Tracing side-chain substitutions in a minibinder against ribosomal protein bS16

The target was bS16 from Alphaproteobacteria, a protein of the small ribosomal subunit. Its binding site combined exposed nonpolar side chains with many arginines and lysines, spread over strands, helices and long loops.

Target sequence: MSLKIRLTRGGAKKRPFYAIVVTDARSPRDGRFIEKIGTYNPMLAKDHPERVVLNTERAKHWLSVGAQPTDRVELFLGRAEVIPAPSQRQNPKKAAPKAKAQERIKAEEAAAAKRAEAEAAGSAE

The starting binder, a helical design of 67 residues: DDDEDEDEFDARVLYEVFKYLSPERGAEFKRLYENSDVSASVLFEIFENAEDPDEAYAAVIAYLKAQ

Structure prediction before any mutation:
């Protein structure tokens, strides 16, 4: 059984609201979860007590049985001191910068298109 | 469950927050973010350190414009 702790988009409104849930990686597509262990409401002020709600005892339990948190959940777990603050991969040499990766993909697509034209047609060697 | 694009998810969270503040803020964030090479995880940290969503928007936009 592969377990994950992830955010799911909650609420029917347009207002952003997320639930922190434990789910089986084999779960049905409808995103049924095993247990909801918290919420994340990014619209609340930083010091609001309900901005991030975590049942730390349940979180510890699921971690102890091997549930894998996403990076967002790791951030919240570290703030709640359930785990040590996760190692920050913020700008790990831009290894995963979205814009830089997209720019490289766009440049690679443009370069690949030029190379494919040159290699497929022009390099007729 | 393959690789989730965690950067894309972070960006979507920010976009939804800023769009909820106003459509113009959502659009401005999306435009600047998509024209930058900044990772959304960096912006997410700025967002989380701000006092409220309005301040978060201002800080994120200022950071993007400084790039």
């Amino acid at each position: 059984m592969s377990l994950k702790i992830r955010l799911t988009r909650g609420g029917a409104k347009k207002r952003p609201f997320y639930a922190i849930v434990v789910t089986d990686a084999r779960s049905p597509r409808d995103g049924r979860f095993i247990e909801k262990i918290g919420t994340y409401n990014p619209m609340l002020a930083k010091d609001h007590p309900e901005r991030v709600v975590l049942n730390t005892e349940r979180a510890k339990h699921w971690l102890s049985v091997g549930a894998q948190p996403t990076d967002r959940v790791e951030l919240f777990l570290g703030r709640a001191e359930v785990i040590p603050a996760p190692s920050q991969r913020q700008n790990p040499k831009k290894a995963a910068p979205k814009a830089k990766a997209q720019e490289r993909i766009k440049a690679e697509e443009a370069a690949a298109a030029k190379r494919a034209e040159a290699e497929a047609a022009g390099s007729a060697e | 469950d393959d690789d989730e694009d965690e950067d894309e998810f972070d960006a979507r969270v920010l976009y939804e927050v800023f769009k909820y503040l106003s459509p113009e803020r959502g659009a401005e964030f999306k435009r600047l973010y998509e024209n930058s090479d900044v990772s959304a995880s960096v912006l997410f940290e700025i967002f989380e350190n701000a006092e409220d969503p309005d301040e978060a928007y201002a800080a994120v936009i200022a950071y993007l414009k400084a790039q």

Every structure and effect described here was computed, and none was confirmed by experiment. Each mutant carried several substitutions in the binder and was compared with the reference, meaning the best design up to that point.

The first mutant combined Asp10 to Ala, Val17 to Ile, Lys19 to Glu and Ser39 to Asp: a probable wash for predicted binding. Ala10 still touched the target's Arg72 but could not form a salt bridge, while Ile17 kept target Pro16 and Pro42 and lost Met43. New contacts, including a backbone hydrogen bond between binder Glu6 and target Arg72, may have compensated. The starting design remained the reference.

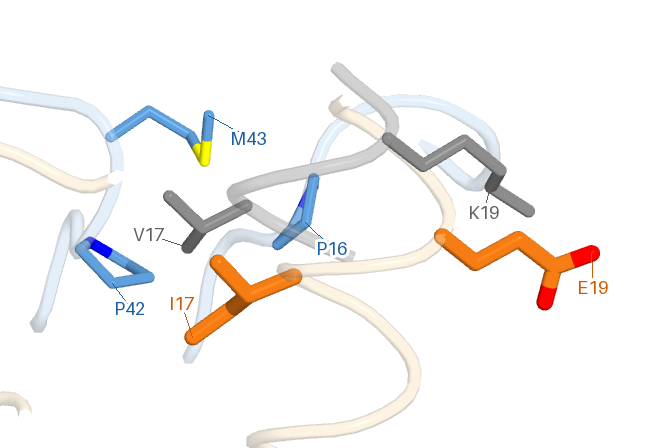
Val17 to Ile and Lys19 to Glu, with old side chains in gray, new ones in orange, and target Pro16, Pro42 and Met43 in blue. Throughout, dashed lines are the polar contacts of just the one model drawn; only those that persist from model to model count as bonds in the text.

In the predictions, Asp7 to Trp with Asp37 to Met appeared neutral. Position 7 lost its contact with the target's Lys98, while Met37 reached target Arg104 from a previously unengaged loop position. One peripheral contact seemed to replace another, and neither substitution was kept.

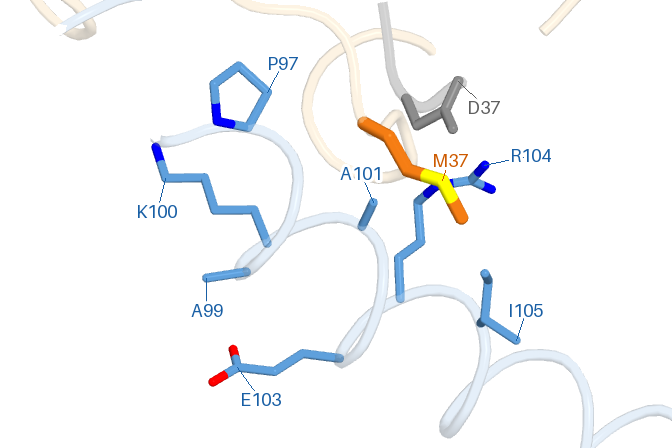
Asp37 to Met, with target residues including Pro97, Arg104 and Ile105.

The takeaway for Glu8 to Arg, Val13 to Ile, Lys30 to Glu and Glu45 to Tyr was that predicted binding improved. Ile13 offered the target's Tyr18 a larger nonpolar side chain, and Tyr45 gained a contact with target Gln88. Arg8 only grazed the target, and position 30 stayed clear. The binder also shifted, taking its Glu6 away from the like charge of target Asp71 and into a salt bridge with target Arg29. No single substitution could be credited, and all four entered the new reference.

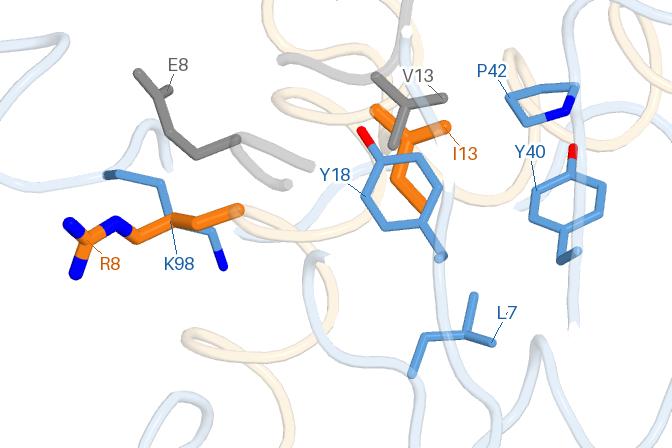
Val13 to Ile and Glu8 to Arg, with target Leu7, Tyr18, Tyr40, Pro42 and Lys98.

Next came Tyr20 to Trp, Glu30 to Tyr and Tyr33 to Glu: a predicted impairment. Trp20 retained the tyrosine's partners, the target's Lys14, Arg15, Pro16 and Met43, and position 30 still had none. Glu33, however, lost both packing and a backbone hydrogen bond with target Lys94 as the binder moved, a possible source of the cost. The mutant was dropped.

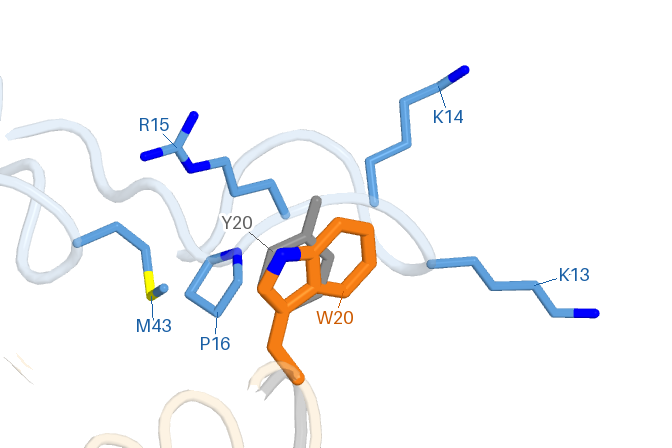
Tyr20 to Trp, with target Lys14, Arg15, Pro16 and Met43.

As modelled, Asp2 to Lys with Glu48 to Arg appeared to compromise binding severely, leaving no reliable placement for the binder. Glu48 had hydrogen-bonded to the target's Tyr40 and formed salt bridges with its Arg51 and Arg79, while Asp2 had paired with target Lys4. Both reversals put positive charge opposite positive charge, so repulsion was a likely cause. Neither was kept.

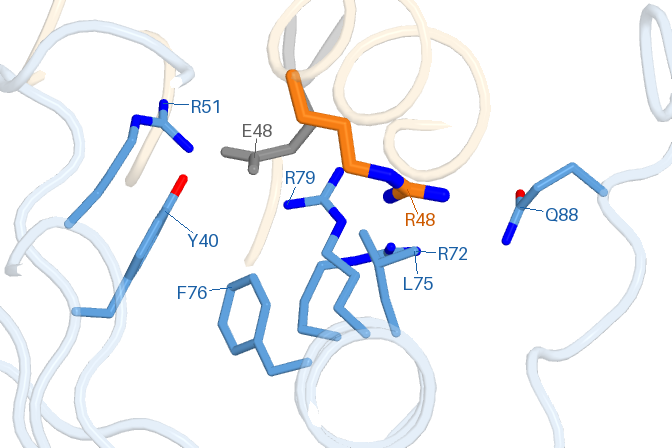
Glu48 to Arg, overlaid on the reference pose, with target Tyr40, Arg51 and Arg79.

For Asp3 to Tyr, Ser41 to Tyr and Asn49 to Glu, the upshot was better predicted binding. Ser41 had only brushed the target's Arg72, whereas Tyr41 lay against target Asp71, Gln88, Arg89 and Pro92 and hydrogen-bonded to the Arg89 backbone. A ring tipped with a hydroxyl can fill space and satisfy a polar partner at once. Tyr3 made no lasting contact and Glu49 preserved a backbone hydrogen bond with target Lys46, making Tyr41 the likeliest contributor, though it was not tested alone. All three were carried forward.

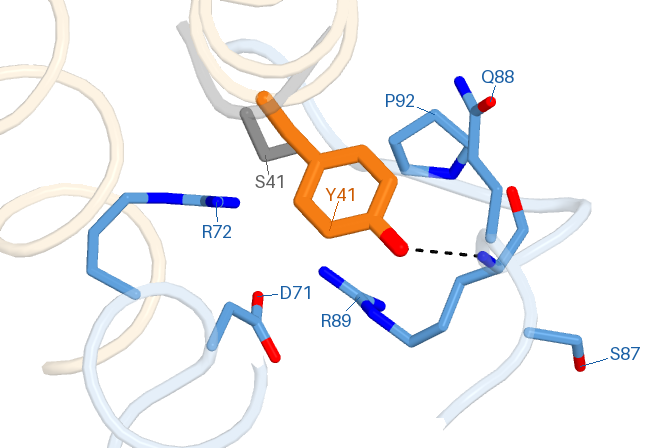
Ser41 to Tyr, with target Asp71, Gln88, Arg89 and Pro92.

Glu4 to Phe with Tyr15 to Ala was a probable impairment in the predictions and was discarded. Phe4 lost the glutamate's contact with the target's Ala95, and a shift separated binder Tyr33 and Ser36 from target Lys94. Position 15 had no steady partner in either form, so any effect there was presumably indirect.

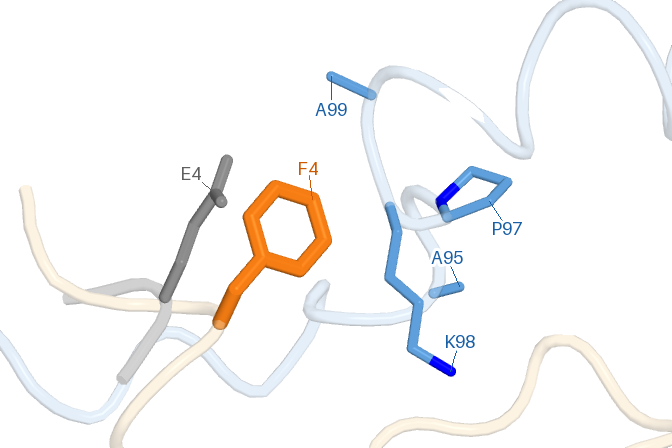
Glu4 to Phe, with target Ala95, Pro97, Lys98 and Ala99.

By computation, Glu30 to Arg with Asp37 to Tyr appeared neutral, and the reference stood. Tyr37 rested on the target's Pro97 and Gln102 and made a main-chain hydrogen bond with its Lys98, while Arg30 was unengaged. Binder Tyr33 and Ser36 again let go of target Lys94, suggesting an exchange of one grip for another.

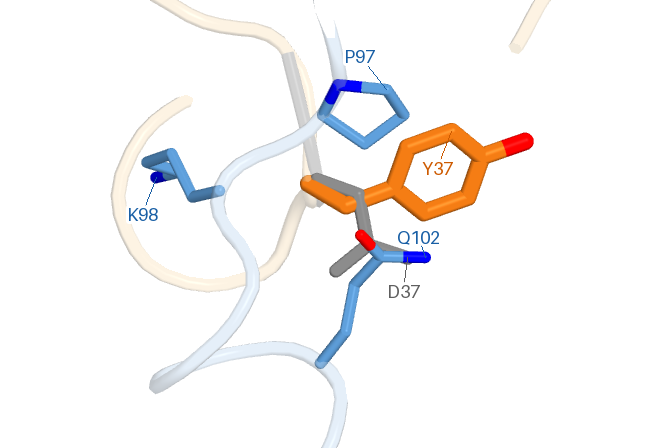
Asp37 to Tyr, with target Pro97, Lys98 and Gln102.

The result for Tyr20 to Glu, Glu34 to Lys and Val42 to Tyr was that predicted binding deteriorated. Glu20 lost the target's Lys14 and Arg15 despite its complementary charge, suggesting that their long side chains were better served by a ring to lie against. Lys34 also lost target Ala101 and Ile105, and Tyr42 lost target Pro92, so the blame could not be narrowed. None was retained.

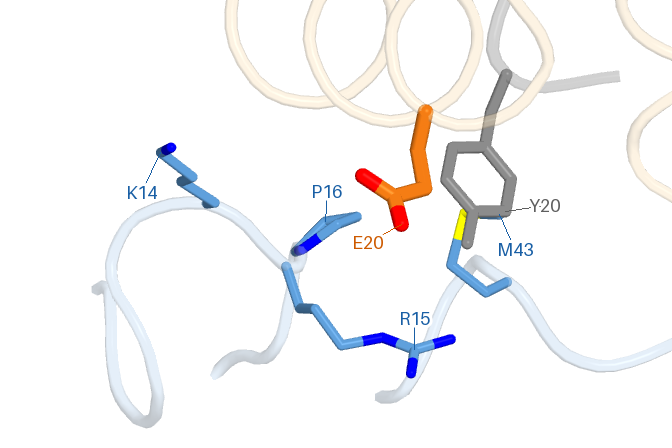
Tyr20 to Glu, with target Lys14, Arg15, Pro16 and Met43.

Then came Ser39 to Glu, Val42 to Leu and Tyr45 to Gln: a predicted wash. Glu39 traded packing on the target's Pro92 and Lys94 for a salt bridge with its Arg89, while Leu42 and Gln45 made only glancing contacts. A further salt bridge, between binder Glu6 and target Arg72, may have helped offset the lost packing. The reference was unchanged.

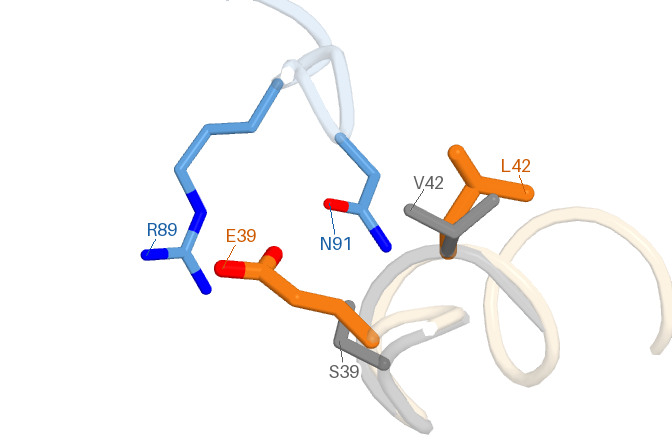
Ser39 to Glu and Val42 to Leu, with target Arg89 and Asn91.

According to the predictions, Lys19 to Arg with Ser36 to Met appeared to compromise binding. Position 19 stayed off the interface, but Met36 lost the serine's backbone hydrogen bond with the target's Lys94. Binder Tyr33 also left that lysine, and binder Tyr41 left target Gln88. A small polar residue may have suited this binder loop better, and the mutant was set aside.

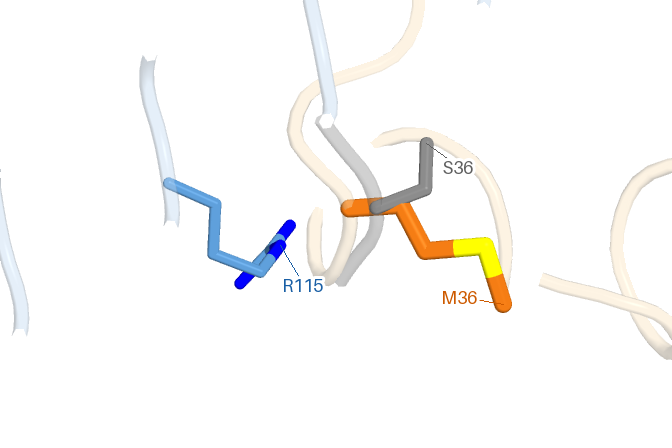
Ser36 to Met, with target Arg115.

The takeaway for Glu6 to His with Tyr15 to Asn was weaker predicted binding, so neither was kept. His6 lost contact with the target's Thr70, and binder Phe9 with target Thr8. Both mutants that replaced binder Tyr15 fared worse, which might reflect a role in supporting the fold, but each also lost contacts at its other substituted position.

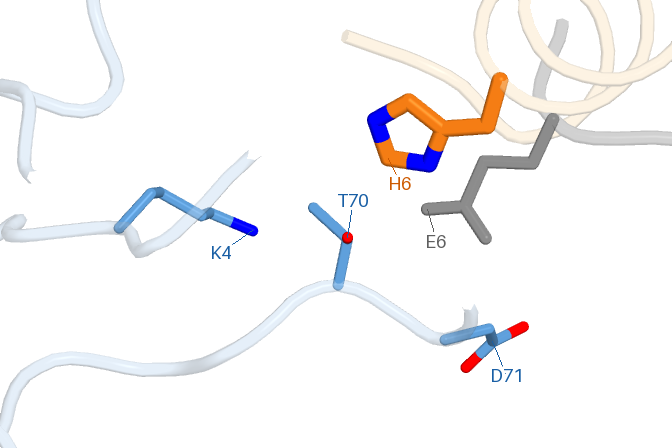
Glu6 to His, with target Lys4, Thr70 and Asp71.

Arg8 to His, Asp10 to Trp and Glu51 to Gln together gave a large predicted impairment and were dropped. Position 8 had no steady contact, and Gln51 kept its main-chain bond with the target's Lys46 while removing a like charge near target Asp47. Trp10 lost the salt bridge to target Arg72, but so had Ala10 in a neutral mutant. Bulk was therefore a more plausible problem: Trp10 now touched target Asp71, and binder Tyr41 no longer did.

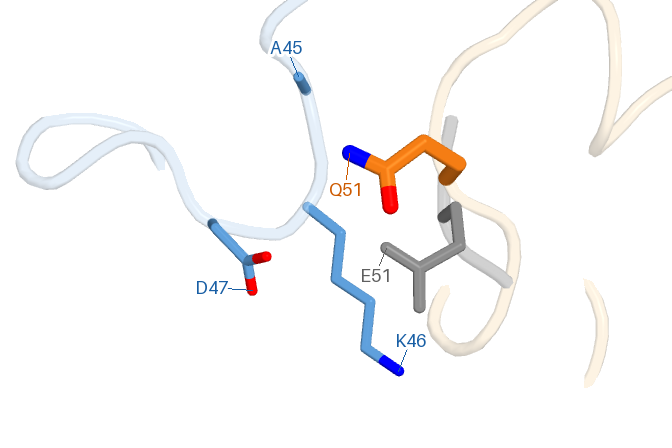
Glu51 to Gln, with target Ala45, Lys46 and Asp47.

As computed, Val17 to Phe, Tyr20 to Asn, Phe44 to Trp and Tyr45 to Glu appeared to weaken binding sharply, and no dependable complex emerged. Val17 had fitted against the target's Pro16, Pro42 and Met43, and Phe44 against its Tyr40 and Arg72. Enlarging both may have crowded the interface, while the other substitutions removed two contacting rings. The reference stayed.

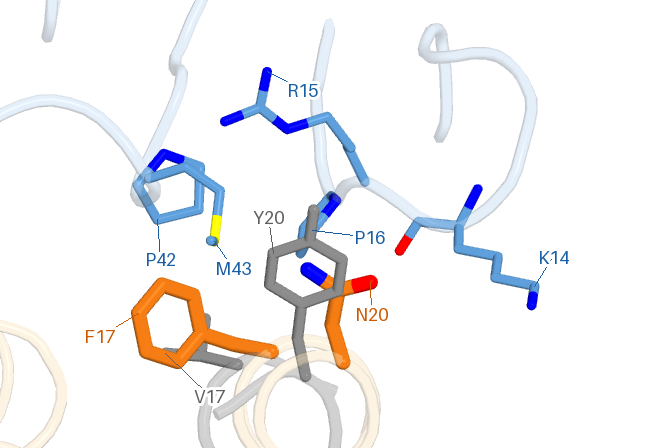
Tyr20 to Asn and Val17 to Phe, with target Lys14, Arg15, Pro16, Pro42 and Met43.

For Val38 to Asp, Ser39 to Asp, Phe47 to Asp and Glu51 to Tyr, the upshot was a steep fall in predicted binding. The binder could not be placed with confidence, and the mutant was discarded. Phe47 had covered the target's Pro42, a nonpolar surface ill suited to a carboxylate. Asp39 had been tolerated in the first mutant, which made position 47 a stronger suspect without clearing the others.

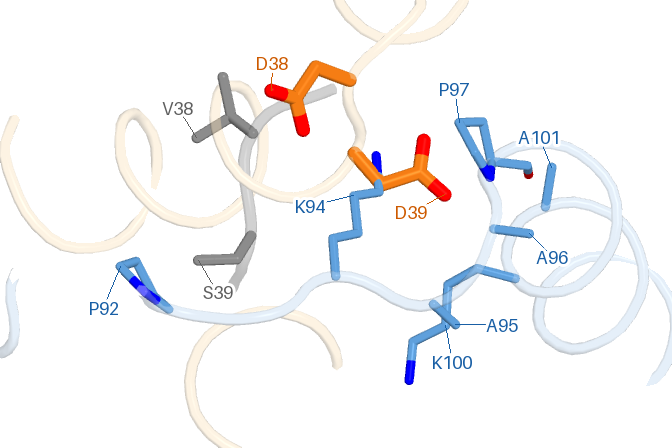
Ser39 to Asp and Val38 to Asp, overlaid on the reference pose, with target residues including Pro92 and Lys94.

Glu4 to Val, Asp37 to Ile and Glu49 to Thr followed: a probable wash in the predictions. Val4 lost the target's Ala95 and Thr49 only skimmed its Lys46, but Ile37 reached target Pro97 and binder Glu51 formed a salt bridge with target Lys46. Once more, new contacts at position 37 came without a net gain, and nothing was adopted.

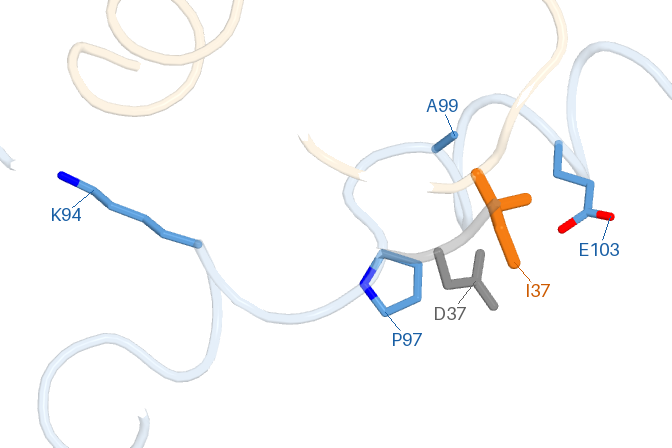
Asp37 to Ile, with target Lys94, Pro97, Ala99 and Glu103.

In the modelling, Asp7 to Ala, Phe9 to Trp, Asp10 to Pro and Glu48 to Ala appeared to compromise binding. Trp9 lost the phenylalanine's packing on the target's Leu7, Thr8 and Tyr18. Pro10 and Ala48 made backbone hydrogen bonds but gave up the salt bridges to target Arg72, Arg51 and Arg79, and proline may also have disturbed the first helix. Any of these losses could have mattered, and the mutant was rejected.

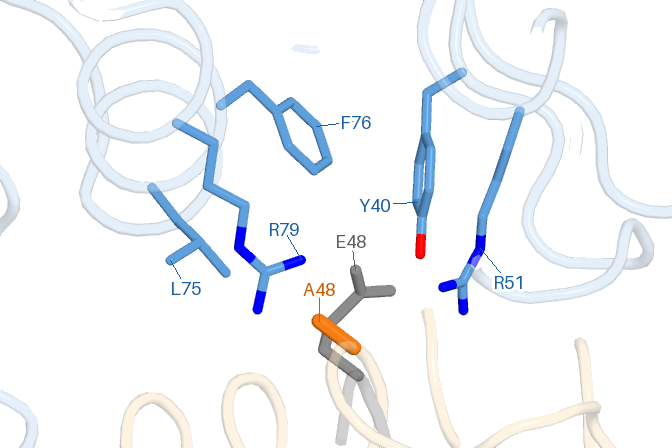
Glu48 to Ala, with target Tyr40, Arg51 and Arg79.

The takeaway for Ala27 to Arg with Val42 to Asn was improved predicted binding, and the mutant became the reference. Asn42 kept the valine's contact with the target's Pro92 and added a hydrogen bond to its Gln88. The larger Tyr and Leu had both lost that proline in earlier mutants, so a compact polar side chain seemed the better fit. Arg27 had no steady target contact, though an indirect contribution remained possible.

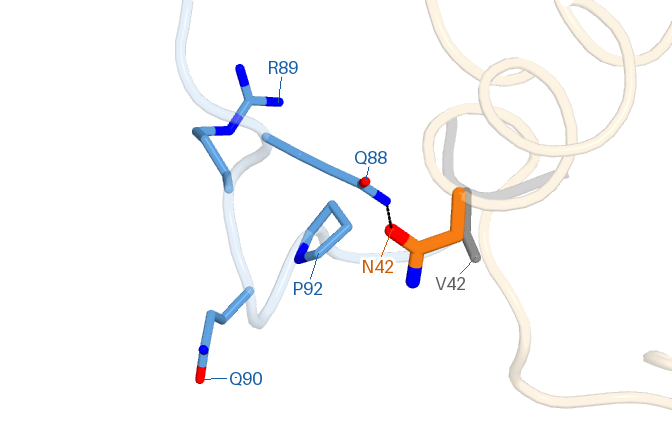
Val42 to Asn, with target Gln88, Arg89, Gln90 and Pro92.

Asp7 to Trp, Glu16 to Met and Pro53 to Phe amounted to a large predicted impairment and were not kept. Met16 still touched the target's Pro16 but lost the salt bridge to its Arg9 and the hydrogen bond to its Tyr18. Binder Arg8 and Tyr41 also lost hydrogen bonds to the target backbone. Phe53 spread across target Pro42, Met43, Leu44 and Lys46, and Trp7 reached target Lys94, yet the added packing apparently could not replace those polar interactions.

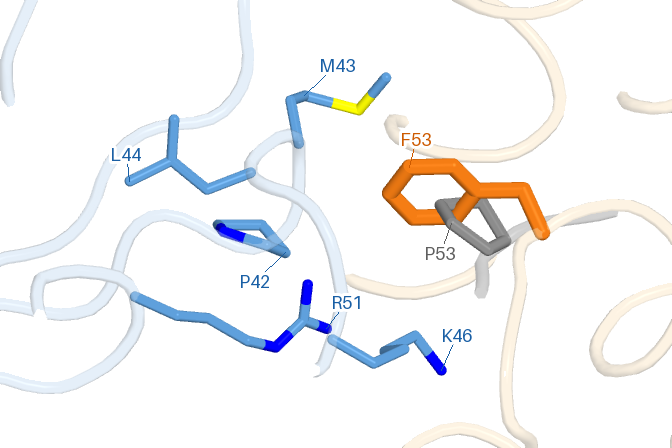
Pro53 to Phe, with target Pro42, Met43, Leu44, Lys46 and Arg51.

The best design overall was the mutant that introduced Arg27 and Asn42, on top of Tyr3, Arg8, Ile13, Glu30, Tyr41, Tyr45 and Glu49. It was predicted to bind far better than the starting design, with a confidently modelled interface.

Final sequence: DDYEDEDRFDARILYEVFKYLSPERGREFERLYENSDVSAYNLFYIFEEAEDPDEAYAAVIAYLKAQ

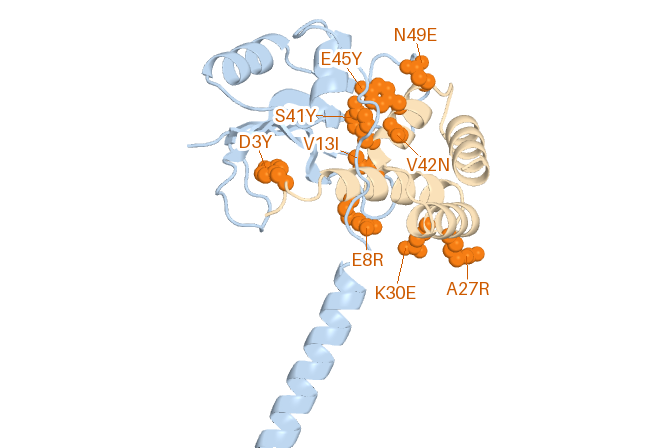
The final complex, with the target in pale blue, the binder in pale orange and side chains that differ from the start as orange spheres.

The predictions favored a closely fitted nonpolar center. Binder Phe9 and Ile13 met the target's Tyr18, binder Val17, Phe47 and Pro53 shared the patch formed by target Pro16, Pro42 and Met43, and binder Phe44 lay on target Tyr40. An aromatic residue at binder position 20 suited the target loop from Lys14 to Pro16. Around this center, they favored acids facing the target's arginines: binder Glu48 with Arg51 and Arg79, binder Glu16 with Arg9 and, more dispensably, binder Asp10 with Arg72. Along the target loop from Gln88 to Lys94, the preferred binder had tyrosines at 33, 41 and 45 and compact polar residues at 36 and 42.

Because substitutions always came in groups, the cautions were inferences too. The predictions disfavored reversing or removing the charge at binder positions 16 and 48, replacing contacting rings with short polar or acidic side chains, and adding bulk at positions 9, 10, 17 and 44. Extra contacts at the rim brought no predicted gain when established packing or hydrogen bonds were lost in exchange.